Engineer: What is the target, and where does the binder sit?

Analyst: It is a YrhB domain-containing protein, and the site is a mostly helical patch, rich in arginine, with exposed methionine and leucine. The structures and outcomes discussed here are all computed, not measured.

Engineer: The target sequence is MITRERAVALVEALLVKQRREGWLADVPEVAVSSVEEHTLGWLISWQSVEYLRSGDFGRMLVGQGPYLVDGEDGSIHHIPVAICGSDRWAEVYLRQYRGVRPVDPLLADVRALVQGGDRMSALRYVRRQAPRMGLRDAKAYVDAVSEGIEPSECLVSLARVEPEPLPLAIETLAGPCRQEAEA

The starting design, a helical minibinder of 72 residues, is MTKAEKLTAKLFSRIEALPEFEPEAVYRILDDFIDEAQEKFPDDPEAKEELNGVIDIVFAMVAKYEAEKAKQ

In silico complex, binder last:
Amino acid sequence: MITRERAVALVEALLVKQRREGWLADVPEVAVSSVEEHTLGWLISWQSVEYLRSGDFGRMLVGQGPYLVDGEDGSIHHIPVAICGSDRWAEVYLRQYRGVRPVDPLLADVRALVQGGDRMSALRYVRRQAPRMGLRDAKAYVDAVSEGIEPSECLVSLARVEPEPLPLAIETLAGPCRQEAEA
Amino acid sequence: MTKAEKLTAKLFSRIEALPEFEPEAVYRILDDFIDEAQEKFPDDPEAKEELNGVIDIVFAMVAKYEAEKAKQ
């Protein structure tokens, strides 16, 4: 796992590059403001030096989310501020960069109903718990469970109760760390 | 006729009344049937067994229709 000190150094180097030739070119001097350990790596926040020195909210940069340094490969990613206040960003990161499937909230209950031979109750249960599924989707879900097959990723996505938010993608800012010539 | 047989007859009458066999319209009618069956027969296992059989028949009708369409 990448050390705390190496993660900070990687972010500091990225911030220098971003000021020189990137989206921070017109922004006041910035520095790392906090480092939080996470199972996926290091969440590193940064802020204007003037705010850090003075506490003057007039100097504070707003709207940026933290950078995640991946603990396995040292890659750096921008966590959108909209999802950084909870572990929701970790779920997005796992799907986007680690191939982790969404959790299926209905599987255990549907399996129990199907094993009891109650197809009508299984269909109604799926429709009630997943209002975004019509009867065609519910049938496909129940059929898969009856055959001992995991329902498709599309059906699992529809099984979530919450409406889908706006698409939020985690942007990669720097690839895996290794010896490379500076750009 | 039993209450379950009356409900089954209503289901097939509604399907037959459709201007054309359209799977999504059939599914909406079947959806209403499932809701009504659960409301009328919540604790009647014999009725539920019969009505589950009816649901399977309607699913088979749609599957047969779609298989025939795929050949065109």
């Amino acid at each position: 796992m990448i050390t705390r000190e190496r993660a900070v150094a990687l972010v500091e180097a990225l911030l220098v590059k971003q000021r020189r030739e990137g989206w921070l070119a017109d922004v006041p001097e910035v520095a790392v403001s906090s480092v939080e350990e996470h199972t996926l790596g290091w969440l590193i926040s940064w802020q204007s030096v003037e705010y850090l020195r003075s506490g003057d909210f007039g100097r504070m940069l707003v709207g940026q989310g933290p950078y995640l340094v991946d603990g396995e490969d040292g890659s750096i990613h921008h966590i959108p501020v909209a999802i950084c206040g909870s572990d929701r960003w970790a779920e997005v990161y796992l799907r986007q960069y680690r191939g982790v499937r969404p959790v299926d909230p209905l599987l255990a209950d549907v399996r129990a109903l199907v094993q009891g031979g109650d197809r009508m109750s299984a269909l109604r249960y799926v429709r009630r718990q997943a209002p975004r599924m019509g009867l065609r989707d519910a049938k496909a879900y129940v059929d898969a469970v009856s055959e001992g097959i995991e329902p498709s990723e599309c059906l699992v996505s529809l099984a979530r109760v919450e409406p889908e938010p706006l698409p939020l993608a985690i942007e990669t800012l720097a690839g895996p760390c290794r010896q490379e010539a500076e750009a | 006729m039993t209450k379950a047989e009356k409900l089954t007859a209503k289901l097939f009458s509604r399907i037959e009344a459709l201007p054309e066999f359209e799977p999504e319209a059939v599914y909406r009618i079947l959806d209403d049937f499932i809701d009504e069956a659960q409301e009328k027969f919540p604790d009647d296992p014999e009725a539920k067994e019969e009505l589950n059989g009816v649901i399977d028949i309607v699913f088979a009708m749609v599957a047969k229709y779609e298989a025939e369409k795929a050949k065109q």

Each edit goes into the incumbent, the best binder so far. Does Phe59 to Glu gain or lose affinity?

Analyst: It loses a great deal of predicted affinity. Phe59, on binder helix 3, rests against the target's Leu123, Leu135 and Lys139. With glutamate, no reliable binding arrangement emerges, probably because a charge replaces a ring that covers the leucines.

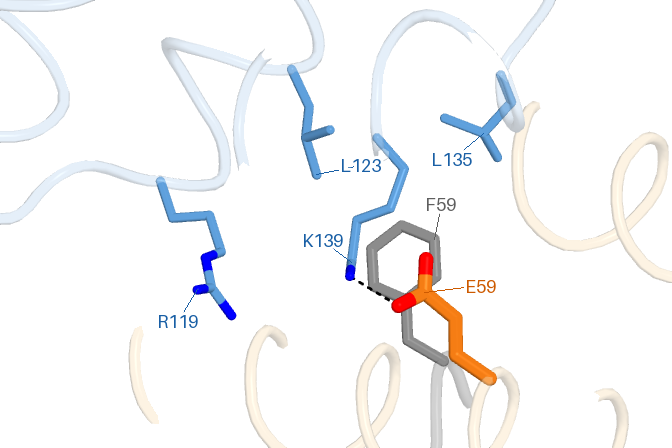
Phe59 to Glu, with the old side chain gray, the new one orange, and target Arg119, Leu123, Leu135 and Lys139 blue. Dashes in these pictures mark polar contacts in a single prediction; only those that persist from model to model count as bonds in the text.

Engineer: Give me a call on Glu66 to Ala: keep, cut, or indifferent?

Analyst: Cut; predicted binding worsens. Glu66, further along helix 3, forms a salt bridge with target Arg136. Alanine cannot pair with that charge, and the binder's placement becomes uncertain.

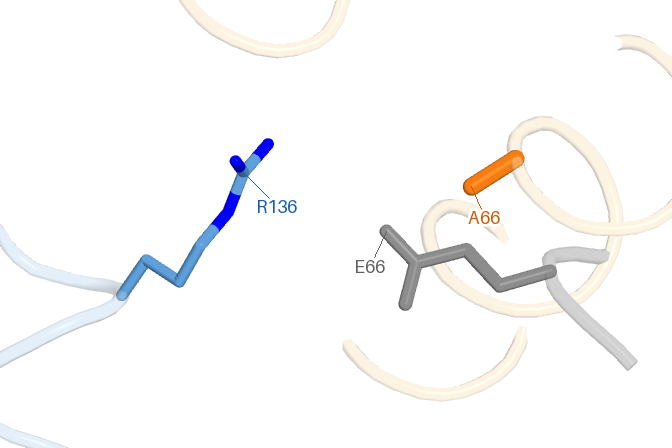
Glu66 to Ala beside target Arg136.

Engineer: Where does Asp31 to Tyr land relative to the incumbent?

Analyst: Below it, in the predictions. Asp31, on binder helix 2, lies against target Arg127 and pairs with its charge. The variant has no dependable docking position, which suggests that an aromatic ring cannot stand in for the salt bridge.

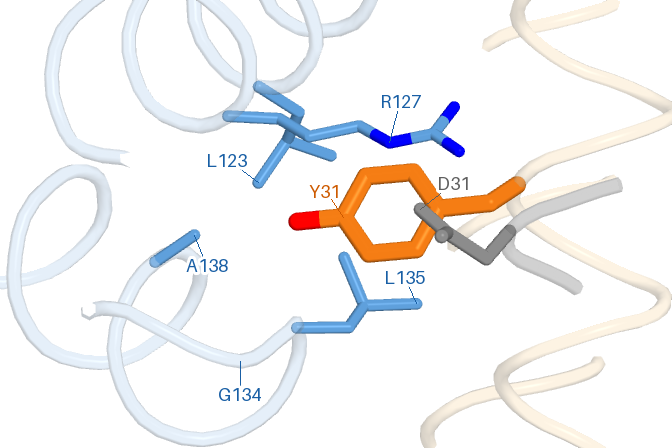
Asp31 to Tyr near target Leu123, Arg127 and Leu135.

Engineer: Does Asp56 to Gln gain or lose affinity?

Analyst: Neither; predicted affinity is about the same, so the incumbent stays. Asp56, on helix 3, makes a salt bridge to target Arg119. Neutral glutamine still leans on that arginine, so the charge here appears dispensable.

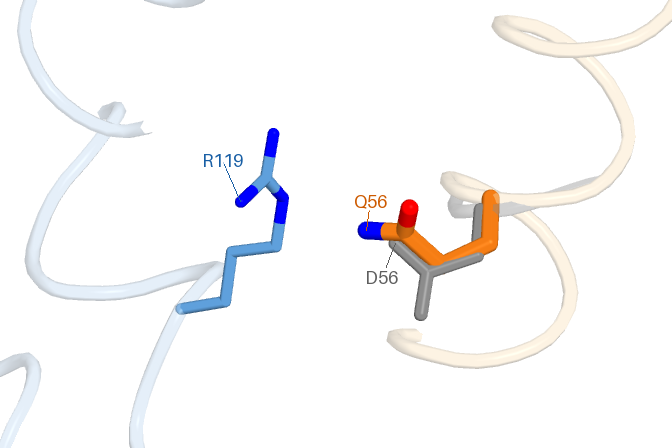
Asp56 to Gln beside target Arg119.

Engineer: Keep, cut, or indifferent on Glu24 to Tyr?

Analyst: Cut; modelled binding worsens. Glu24, on helix 2, pairs with target Arg136, whereas tyrosine finds no lasting partner. Binder Lys48 also slips off target Met120, and either loss could contribute.

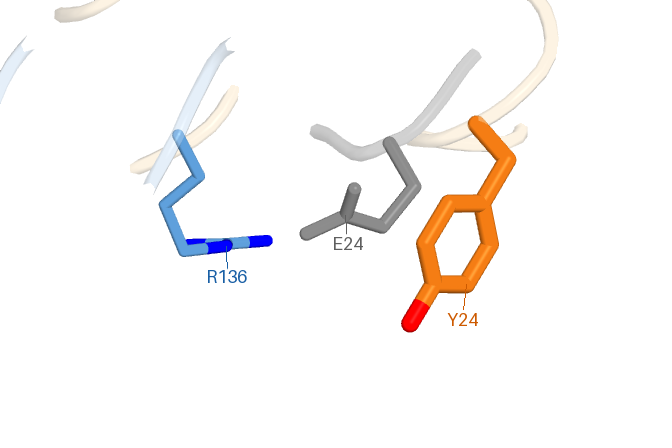
Glu24 to Tyr near target Arg136.

Engineer: Where does Ile34 to Val land?

Analyst: Below the incumbent in predicted binding. Ile34, on helix 2, touches target Leu135. Valine is only a carbon smaller, yet it leaves the complex poorly defined, so isoleucine's extra reach seems to matter.

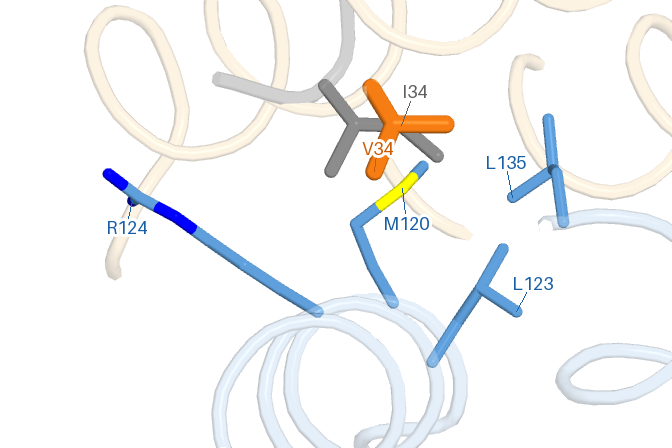
Ile34 to Val among target Met120, Leu123, Arg124 and Leu135.

Engineer: Does Ile55 to His gain or lose affinity?

Analyst: It is predicted to lose heavily. Ile55, on helix 3, makes a nonpolar contact with target Met120, and the variant cannot be placed with confidence. Histidine's flat, polar ring likely suits that greasy surface poorly.

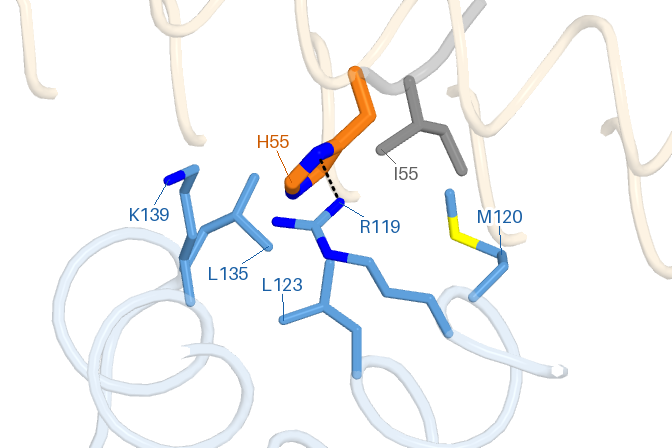
Ile55 to His near target Met120, Leu123, Leu135 and Lys139.

Engineer: What is your call on Gln38 to Val?

Analyst: Keep; predicted binding improves, and this variant becomes the incumbent. Gln38, on helix 2, lies against the target's Met120 and Arg124 and hydrogen-bonds to its Ser121. Valine gives up the hydrogen bond but retains the packing. Binder Ile34, Lys48 and Ile55 also reach target Arg124, Asp118 and Leu123, respectively. A compact nonpolar side chain may let both helices settle more snugly.

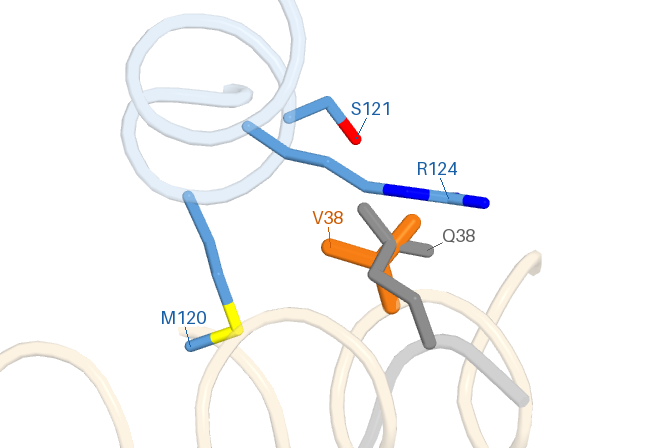
Gln38 to Val beside target Met120, Ser121 and Arg124.

Engineer: Where does Tyr27 to Trp land against that incumbent?

Analyst: On par in the predictions, so tyrosine stays. Tyr27, on helix 2, covers target Leu135 and Arg136, while tryptophan touches only the leucine. Among other shifts, binder Ile34 picks up target Met120, and binder Asp56 trades target Arg119 for Lys139. The gains and losses may cancel.

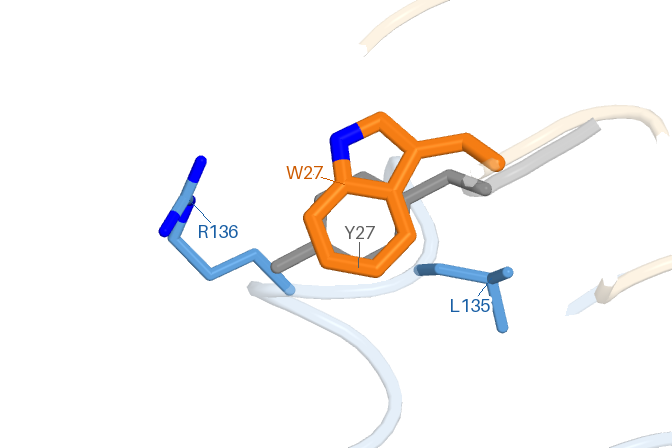
Tyr27 to Trp beside target Leu135 and Arg136.

Engineer: Does Glu66 to Val gain or lose affinity?

Analyst: It loses predicted affinity. The salt bridge to target Arg136 goes, and valine makes no persistent contact in its place. Binder Leu51 and Ile55 also come away from target Met120 and Leu123, respectively. As with alanine, the missing negative charge is the likely cause.

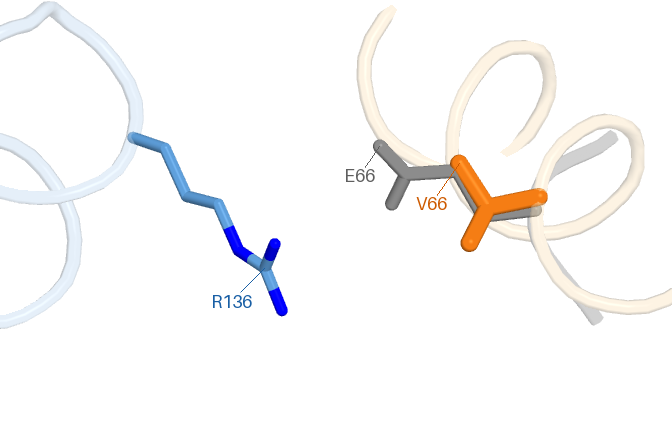
Glu66 to Val near target Arg136.

Engineer: Keep, cut, or indifferent on Glu66 to Arg?

Analyst: Cut; computed binding worsens sharply. A positive charge now sits close to target Arg136, where glutamate offers a negative one. Turning attraction into repulsion would explain why this costs more than either neutral replacement.

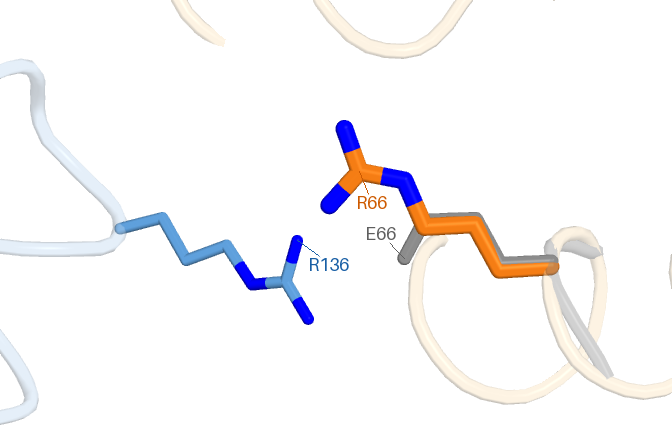
Glu66 to Arg near target Arg136.

Engineer: Where does Tyr27 to Arg land?

Analyst: It is predicted to fall below the incumbent. Arginine preserves the contact with target Leu135, but puts a like charge beside target Arg136, where tyrosine rests. Repulsion probably outweighs the gains elsewhere, which include a salt bridge from binder Glu49 to target Arg119.

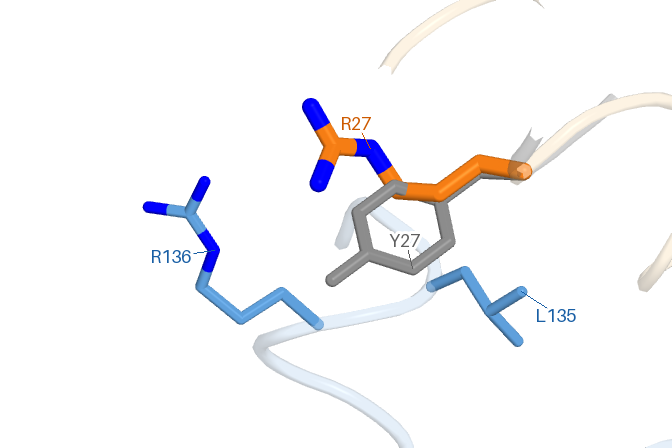
Tyr27 to Arg beside target Leu135 and Arg136.

Engineer: Does Pro45 to Leu gain or lose affinity?

Analyst: It gains predicted affinity, so Leu45 joins Val38 in the incumbent. Pro45, on helix 3, has no regular contact with the target, while leucine reaches Asp118 in a target loop. Binder Tyr27 gains a hydrogen bond to target Arg136, and binder Ile34 extends onto target Met120 and Leu123, although binder Leu51, Ile55 and Asp56 give up some contact. The benefit could come from the added packing or from relieving proline's constraint on the backbone.

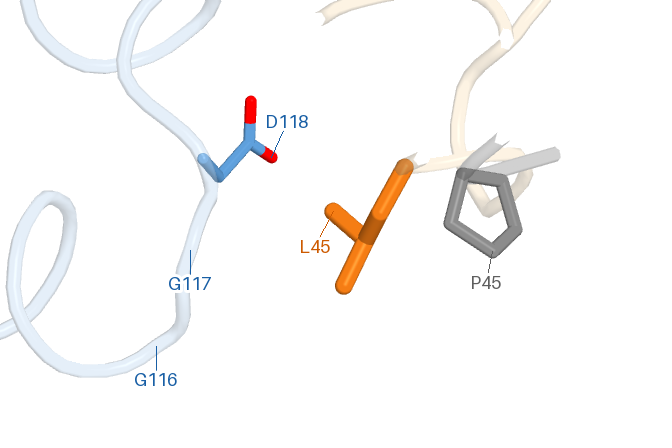
Pro45 to Leu near target Gly116, Gly117 and Asp118.

Engineer: Give me a call on Ile34 to Tyr.

Analyst: Cut; binding is expected to be far weaker. Ile34 now nestles among the target's Met120, Leu123, Arg124 and Leu135, and with tyrosine no convincing fit appears. Taken with the valine result, this suggests a space closely matched to isoleucine, which tyrosine overfills.

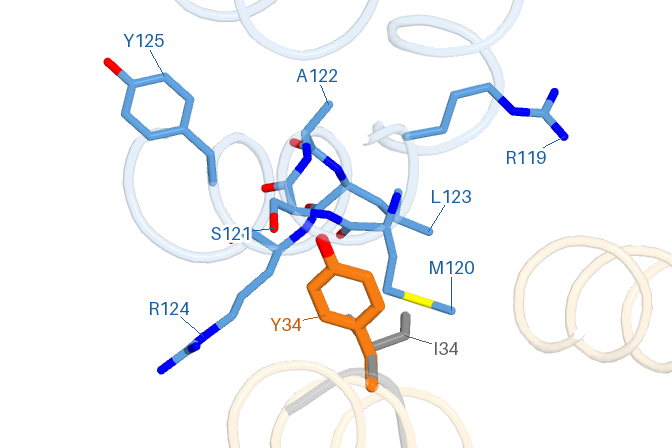
Ile34 to Tyr, laid onto the incumbent's pose, near target Met120, Leu123 and Arg124.

Engineer: Where does Lys48 to Gln land?

Analyst: Far below the incumbent in modelled binding. Lys48, on helix 3, lies against target Asp118 and Met120, forms a salt bridge with that aspartate, and hydrogen-bonds to target Ser121. Glutamine leaves the binding geometry unresolved. Being shorter and neutral, it probably cannot sustain that network.

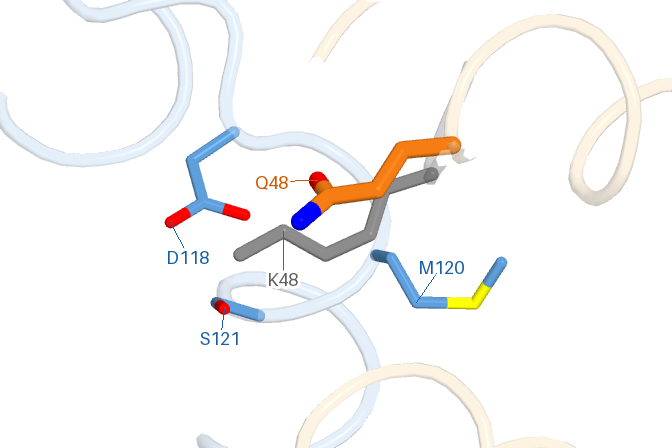
Lys48 to Gln beside target Asp118, Met120 and Ser121.

Engineer: Does Lys3 to Glu gain or lose affinity?

Analyst: Neither; predicted affinity is roughly conserved, and the edit is not carried forward. Position 3 is on binder helix 1, where neither side chain engages the target, which is presumably why reversing the charge matters so little.

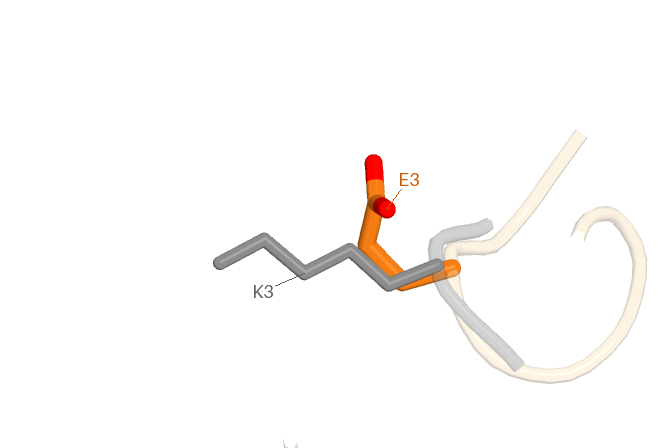
Lys3 to Glu, with no target residue close enough to draw.

Engineer: Which design is best overall?

Analyst: The one carrying Gln38 to Val and Pro45 to Leu. It is predicted to bind far better than the start, with a confidently modelled interface. Its sequence is MTKAEKLTAKLFSRIEALPEFEPEAVYRILDDFIDEAVEKFPDDLEAKEELNGVIDIVFAMVAKYEAEKAKQ

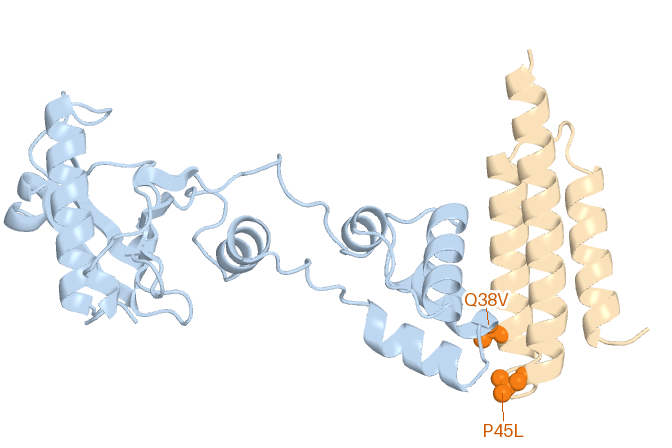
The final complex, target pale blue and binder pale orange, with binder Val38 and Leu45 as orange spheres.

Engineer: What does this target want from a binder?

Analyst: The predictions favor nonpolar side chains from helices 2 and 3 over the target's Met120, Leu123 and Leu135. That means isoleucine at binder positions 34 and 55, phenylalanine at 59 and compact valine at 38, flanked by an aromatic ring at 27 and leucine at 45.

Around that core they favor complementary charges: acidic side chains at binder positions 31 and 66 for target Arg127 and Arg136, and lysine at 48 for target Asp118. Glutamate is also preferred to tyrosine at binder position 24, though its salt bridge is absent from the final model. Charge seems to matter less at binder positions 3 and 56.

They disfavor polar or charged replacements in the core, a smaller or bulkier side chain at 34, removal of the charges at 31, 48 and 66, and any positive charge facing target Arg136.